# Substitutions in a nanobody designed against a MarR family regulator

The target is a DNA-binding MarR family transcriptional regulator from Actinomycetes.

Target sequence: MSTVGSVRNLMTELTSDEIRLWRAWTSASEVSRRRIADDVGAATGLSASDFGVLSRLVHLGEGTLRQNELAASMDWHRSRLSHQLSRMEQRGQVSRSSAGGGMVVTITDAGRAAIDAARPVHAEAVRKHLSGLVPEGQFDAFVDALERIAEGA

Starting nanobody (VHH), numbered sequentially: DVQLVESGGGLVQAGGSLRVSCAASGRTSRIFLVGWFRQAPGKEREFVAAITWILGTTYYADSVKGRFTISRDSAKNTVYLQMNSLKPEDTAVYYCAAIRLGYGFGLSDRGYYVYWGQGTQVTVSS

Folding the sequences together gives this model.
């Protein structure tokens, strides 16, 4: 606990334990996410964004999703997704067409082969850089805490 | 801070119909998609159907296609699962669940669903 001789205003300053938590969270979340993305990229050539798009197309859309629905599922602005899809089209991973009053994104055979190859690499990377580092017996408590934080409750 | 409450479960004869409801409350703007899962005794929880919150796009497990219909009443923040031509193997606890806007998306994997209801029992007798 890092108290600099004043405890009367704890409501306006972080405690030592709060500082420790904030710093650990900030570091762990960035580093683990980066290392997982690096492992997938090194093995498959897919970025984290490539993986996110392809996995949604396969698991949500059965190979096809409306572009605005894909953007919503990723919580991205329309322009960010459009740029991402343009790059993926150039690599032959997806295609876009007009249908039903909007743009539709379809995974190609090459895109499907890429995500199929990437999923086991991603699973191993998650084990190596995140889940496997959680101490035995603490897994459920850790997940519960993270879910509470994400809820904002 | 999203709460999901199921209702409408019960006992029904094979070949019959039943509608279950999922009422959402709280910060419903955080919802991307609502899905139904079911769990029979001794079995793993399995995906049944889902509907996207805004656009109303529907998805179904192969085992229920053509028999079940998922829909949404946006004014009531309620999702319905109409179950027709029910079979004894449809007997299960039916759970309503929702995916939050953002990453970690998978339709049939319960690990992507952040919000869950308490479940409602559906029993289909021979």
């Amino acid at each position: 606990m890092s108290t600099v001789g004043s405890v009367r205003n704890l409501m306006t300053e972080l405690t030592s334990d709060e500082i420790r938590l904030w710093r650990a969270w900030t570091s762990a979340s960035e580093v683990s996410r980066r290392r997982i993305a690096d492992d997938v990229g090194a093995a498959t050539g897919l970025s984290a964004s490539d993986f996110g798009v392809l996995s949604r197309l396969v698991h949500l859309g059965e190979g096809t999703l409306r572009q605005n629905e894909l953007a919503a599922s990723m919580d991205w602005h329309r322009s960010r997704l459009s740029h991402q899809l343009s790059r993926m089209e150039q690599r032959g991973q997806v295609s876009r067409s007009s249908a039903g009053g909007g743009m539709v994104v379809t995974i190609t055979d090459a895109g499907r082969a890429a995500i199929d190859a990437a999923r086991p690499v991603h699973a191993e990377a998650v084990r190596k850089h995140l889940s496997g580092l959680v101490p035995e017996g603490q897994f459920d408590a850790f997940v519960d805490a993270l879910e509470r934080i994400a809820e904002g409750a | 801070d999203v709460q999901l409450v199921e209702s409408g479960g019960g006992l029904v004869q094979a070949g019959g119909s039943l509608r279950v409801s999922c009422a959402a409350s709280g910060r419903t703007s955080r919802i991307f998609l609502v899905g139904w899962f079911r769990q029979a005794p001794g079995k793993e929880r399995e995906f049944v159907a889902a509907i996207t919150w805004i656009l109303g796009t529907t998805y179904y497990a192969d085992s229920v296609k053509g028999r079940f219909t998922i829909s949404r009443d946006s004014a009531k923040n309620t999702v319905y699962l109409q179950m027709n031509s029910l079979k004894p193997e449809d007997t299960a606890v039916y759970y309503c669940a929702a995916i939050r806007l953002g990453y970690g998306f998978g339709l049939s994997d319960r690990g992507y669903y952040v919000y869950w209801g308490q479940g409602t029992q559906v029993t289909v007798s021979s």

Every structure and binding outcome described here is computed, not measured.

## Step 1: F32L

F32L, in CDR1, is predicted to be harmful relative to the parent, meaning the best design so far. Neither sequence is placed reliably on the target, so no contact explains the difference. The starting design remains the parent.

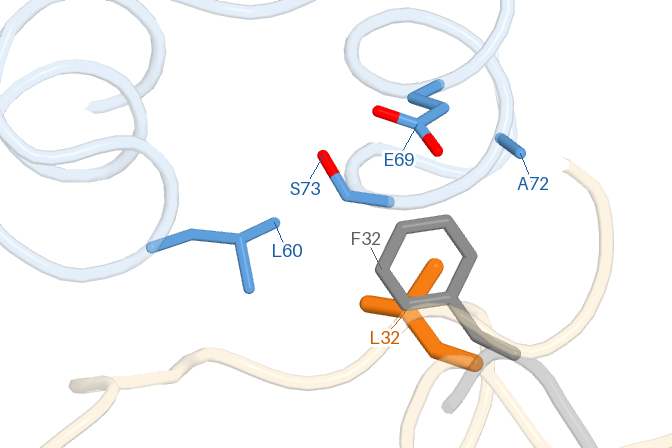
F32L near target L60, E69, A72 and S73, with the old side chain in gray, the new one in orange and target residues in blue. The close-ups each come from a single predicted structure, whose polar contacts are dashed; a bond that most other predictions lack is treated as absent in the text.

## Step 2: Y103Q

With Y103Q in CDR3, computed binding goes up, and the variant becomes the parent. The model now settles on a defined pose, in which the backbone of Q103 hydrogen-bonds to target R56. Because this is a main-chain contact, the smaller, more flexible glutamine may act by letting the loop seat itself.

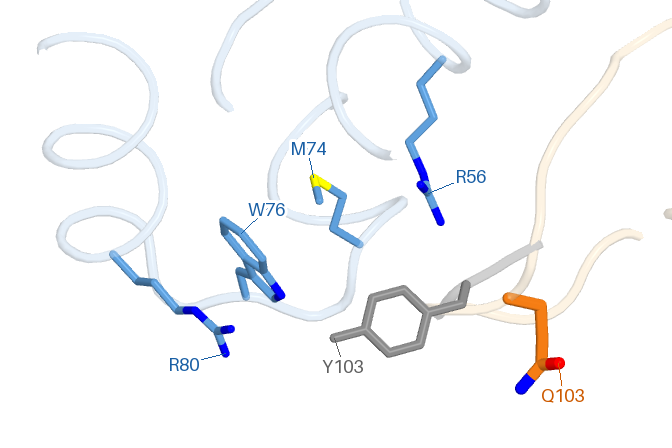
Y103Q with target R56, M74, W76 and R80.

## Step 3: G102N

G102N, in CDR3, is expected to hurt and is not kept. The glycine forms a main-chain hydrogen bond with the backbone of target S73, whereas asparagine rests against target D75 instead. New contacts from binder R30 to target E151 and binder F105 to target H59 do not compensate. A side chain here probably disturbs the close approach of the backbones.

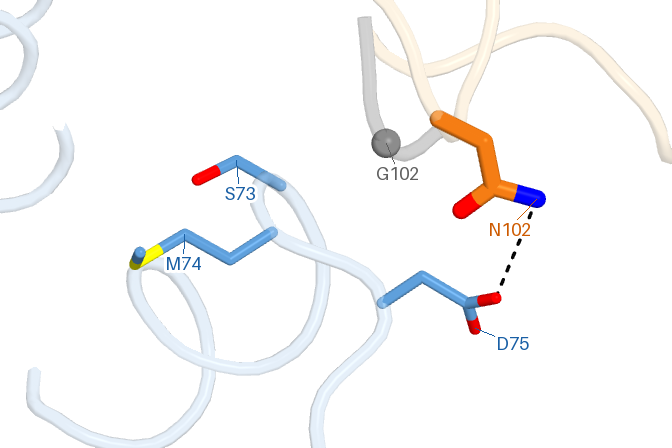
G102N with target S73, M74 and D75.

## Step 4: Y115F

Y115F, in CDR3, leaves computed binding about level, and the parent stands. Removing the hydroxyl costs a hydrogen bond to target E151, but the ring still lies against that residue. Binder D1 also ceases to sit near the like charge of E151, which may offset the loss.

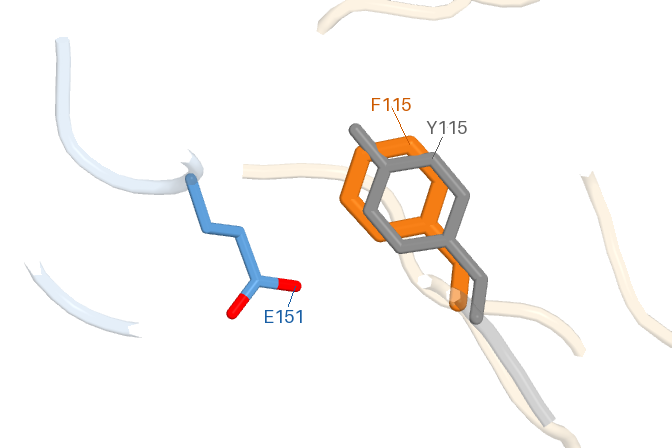
Y115F with target E151.

## Step 5: G106L

The CDR3 variant G106L is a much poorer predicted binder and is dropped. The glycine only grazes target H59, yet with leucine the model finds no dependable pose. The loop may need the small size or backbone freedom of glycine here.

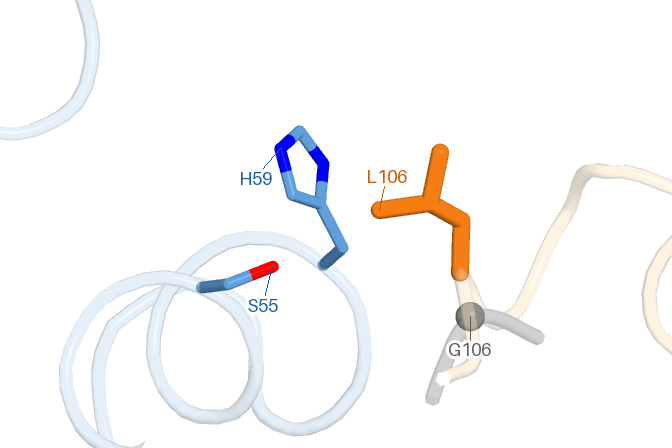
G106L with target S55 and H59.

## Step 6: Y59L

Computed binding goes down sharply with Y59L in CDR2, so tyrosine stays. Its ring lies against target L60 in the parent, while the leucine variant cannot be placed with confidence. Hydrophobicity alone seems insufficient, and the reach, flat face or hydroxyl of tyrosine may matter.

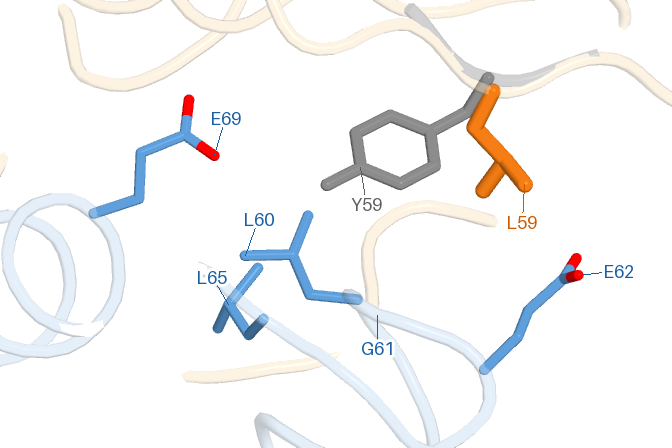
Y59L laid onto the parent's pose, with target L60, G61, E62, L65 and E69.

## Step 7: R30D

R30D, in CDR1, is predicted to be very harmful and is discarded. The arginine hydrogen-bonds to the backbone of target E151, and with aspartate the pose becomes uncertain. The shorter side chain cannot donate that bond, and its negative charge is probably unwelcome beside a glutamate.

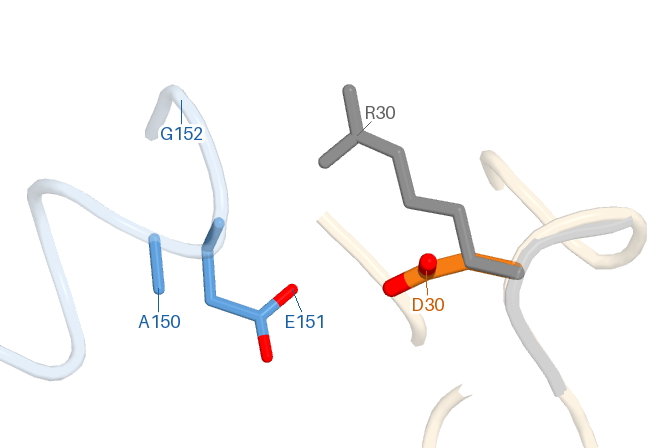
R30D laid onto the parent's pose, with target A150, E151 and G152.

## Step 8: T57L

The CDR2 variant T57L is expected to be a far weaker binder, and the parent is retained. Threonine hydrogen-bonds to target E69, whereas leucine yields no reliable complex. Either the missing hydroxyl or the added bulk could be responsible.

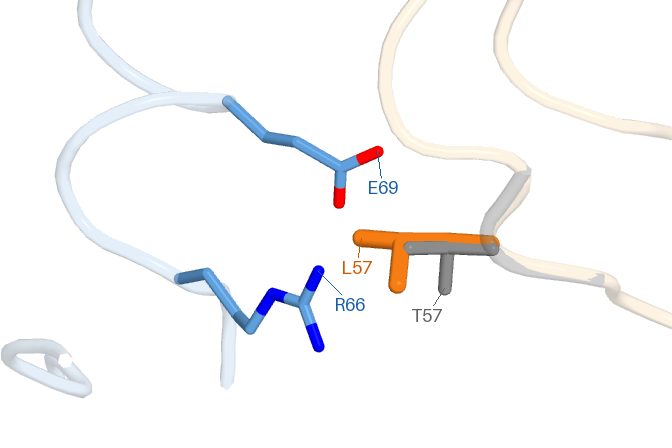
T57L laid onto the parent's pose, with target R66 and E69.

## Step 9: T57V

T57V is also expected to hurt greatly and is rejected, again with no well-defined pose. Valine nearly matches threonine in size and shape but carries a methyl in place of the hydroxyl. Together with T57L, this points to the hydrogen bond with target E69 as the important feature.

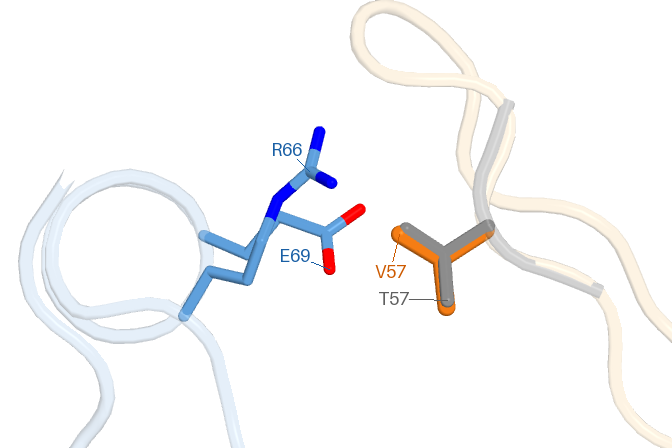
T57V laid onto the parent's pose, with target R66 and E69.

## Step 10: L101K

L101K, in CDR3, is predicted to be very helpful and is carried forward alongside Y103Q. Leucine sits against target A72, whereas lysine lies along target D75, and the backbone of binder G104 gains a hydrogen bond to target R56. A positive side chain plausibly suits the neighborhood of an aspartate, although no salt bridge is modelled. Better seating of the loop may also contribute.

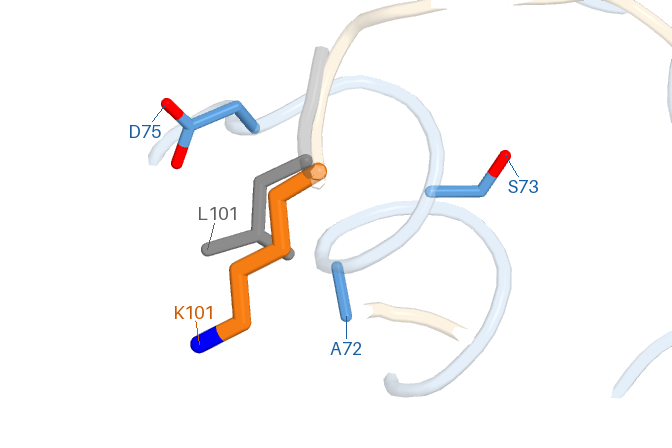
L101K with target A72, S73 and D75.

## Step 11: F105E

F105E, in CDR3, is predicted to be harmless but no improvement, so it is not adopted. Phenylalanine leans on target R56. Glutamate keeps that contact, adds a salt bridge to R56, and both touches and hydrogen-bonds to target S55. These polar gains may only repay the loss of the ring and the cost of shedding water from a charge.

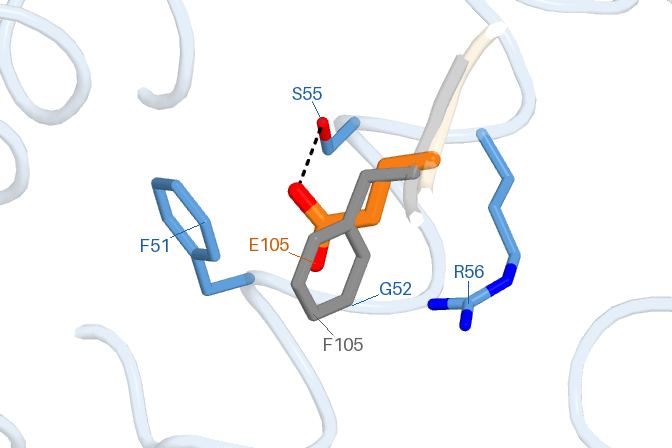
F105E with target F51, G52, S55 and R56.

## Step 12: R30K

Computed binding hardly moves with R30K in CDR1, and arginine is kept. In the current parent, R30 forms a salt bridge with target E151 and a hydrogen bond to its backbone, while lysine merely brushes target A150 and E151. Set beside R30D, this suggests that the charge matters more than the exact bonds.

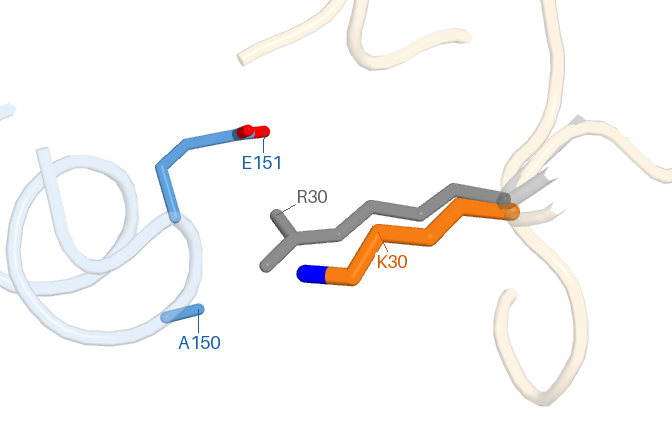
R30K with target A150 and E151.

## Step 13: L55F

L55F, in CDR2, is predicted to be neutral, leaving the parent unchanged. Leucine lies across target R66, N68 and E69. Phenylalanine retains N68 and E69 but gives up R66, while binder F32 gains contact with E69. This surface appears to accept either hydrophobic side chain.

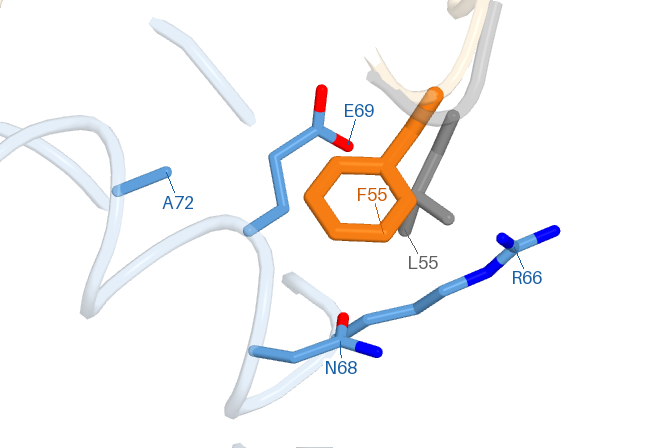
L55F with target R66, N68, E69 and A72.

## Step 14: F105R

With F105R in CDR3, computed binding goes down steeply, and phenylalanine stays. The ring's contact with target R56 gives way to a complex that the model cannot define. Since glutamate is tolerated here, repulsion between the arginines is a likelier cause than loss of the ring.

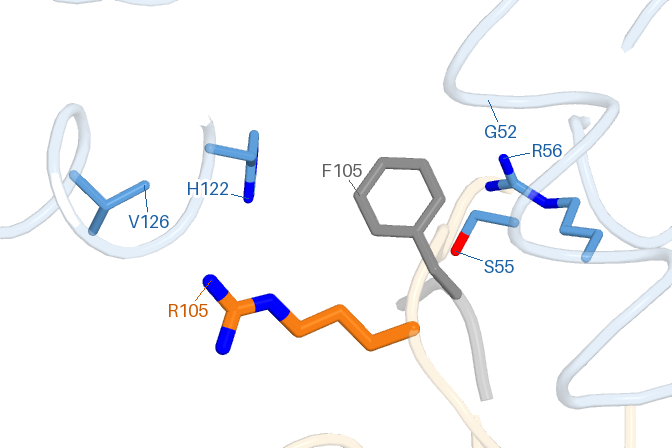
F105R laid onto the parent's pose, with target G52, S55, R56, H122 and V126.

## Step 15: G102Y

The CDR3 variant G102Y is a poorer predicted binder and is set aside. The pose shifts, and the glycine's main-chain bond with target S73 is lost. Tyrosine instead lies against target R56 and L60, with its backbone hydrogen-bonded to R56.

Binder F105 now reaches target F51 and H122, and the backbone of binder D1 bonds to target E151. However, binder F32 leaves target L60 and A72, and binder T52 loses its hydrogen bond to target E69. As with G102N, a side chain seems incompatible with the backbone pairing.

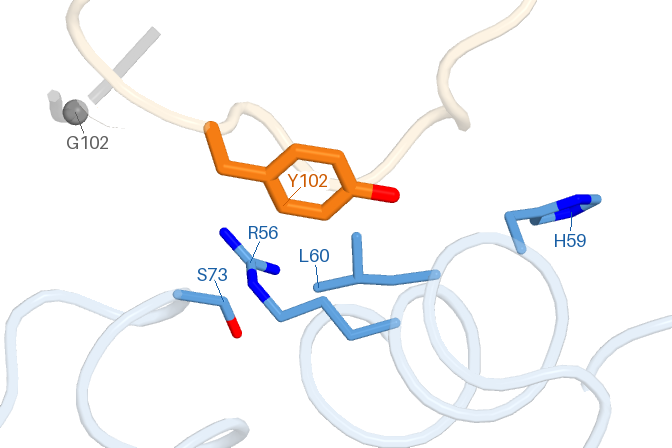
G102Y with target R56, H59, L60 and S73, with the parent laid onto the new pose.

## Step 16: T52K

T52K, in CDR2, is expected to hurt badly and is not retained. Both residues touch target E69, with lysine replacing threonine's hydrogen bond by a salt bridge. Meanwhile binder T57 loses its bond to E69, binder Y59 comes off target L60, and binder K101 comes off target D75. The long side chain probably crowds a snug site, despite its complementary charge.

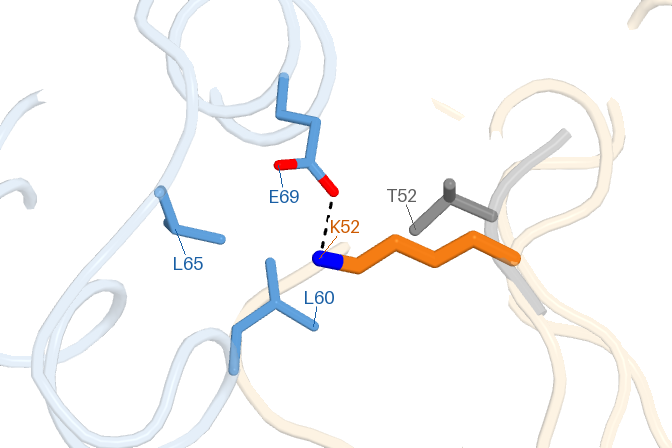
T52K with target L60, L65 and E69.

## Step 17: L107K

The CDR3 variant L107K is expected to be a stronger binder and becomes the parent. Leucine simply rests on target L60. Lysine lies along target E62 and forms a salt bridge with it, hydrogen-bonds to the backbone of L60, and pairs main chains with target H59.

Binder Y59 trades its contact and hydrogen bond with L60 for contacts with target G61 and E62, and the backbone of binder D1 bonds to target E151. A long, positive side chain seems well matched to this acidic helix end and loop.

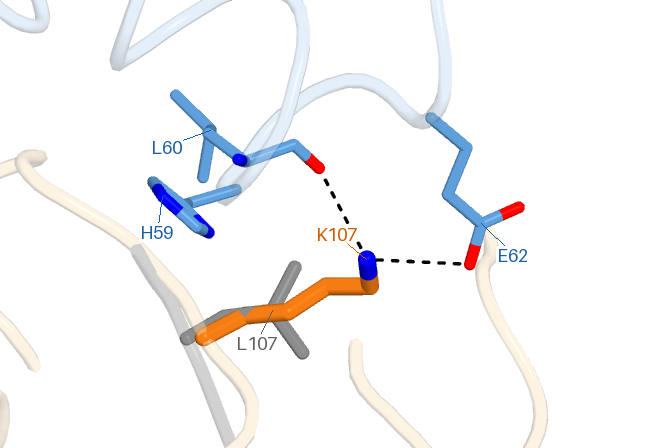
L107K with target H59, L60 and E62.

## The final design

The best design overall combines L101K, Y103Q and L107K, all in CDR3. It is a far better predicted binder than the starting nanobody, and its interface is modelled with confidence.

Final sequence: DVQLVESGGGLVQAGGSLRVSCAASGRTSRIFLVGWFRQAPGKEREFVAAITWILGTTYYADSVKGRFTISRDSAKNTVYLQMNSLKPEDTAVYYCAAIRKGQGFGKSDRGYYVYWGQGTQVTVSS

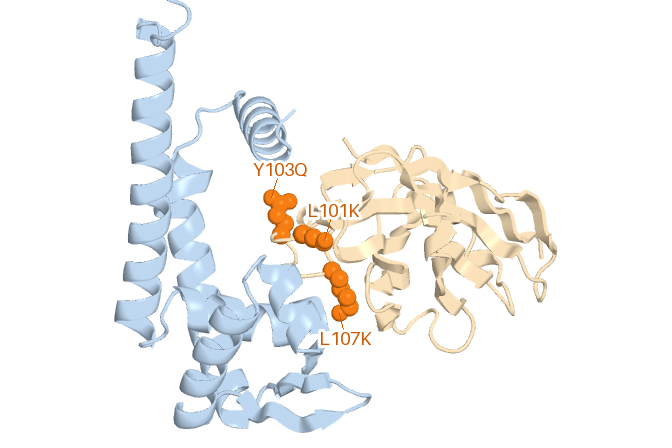
The final complex, with the target in pale blue, the binder in pale orange and the side chains that differ from the start as orange spheres.

## What this target wants from a binder

The predictions favor a CDR3 that approaches closely through its main chain. Binder residues 102 to 104 pair with the target backbone at A72 and S73, and the backbone of G104 also bonds to target R56. Glycine is preferred at binder positions 102 and 106, glutamine over tyrosine at 103, and lysine over leucine at 101. K101 makes no clear contact in the final model, so its role remains uncertain.

Positive binder side chains are favored near the acidic target residues E62 and E151: lysine at 107 for the former, and arginine or lysine at 30 for the latter, where binder R100 also forms a salt bridge. Target E69 instead favors the small hydroxyl-bearing threonines at binder positions 52 and 57. Aromatic binder residues supply further contact, F32 with target L60, A72 and S73, and Y59 with target G61 and E62. There is latitude for leucine or phenylalanine at binder position 55, phenylalanine or glutamate at 105, and tyrosine or phenylalanine at 115.

The predictions disfavor like charges facing each other (R30D, F105R), side chains on the CDR3 glycines at 102 and 106, loss of the hydroxyl at 57, and leucine in place of the rings at 32 and 59. They also disfavor a salt bridge that comes at the expense of neighboring contacts, as in T52K.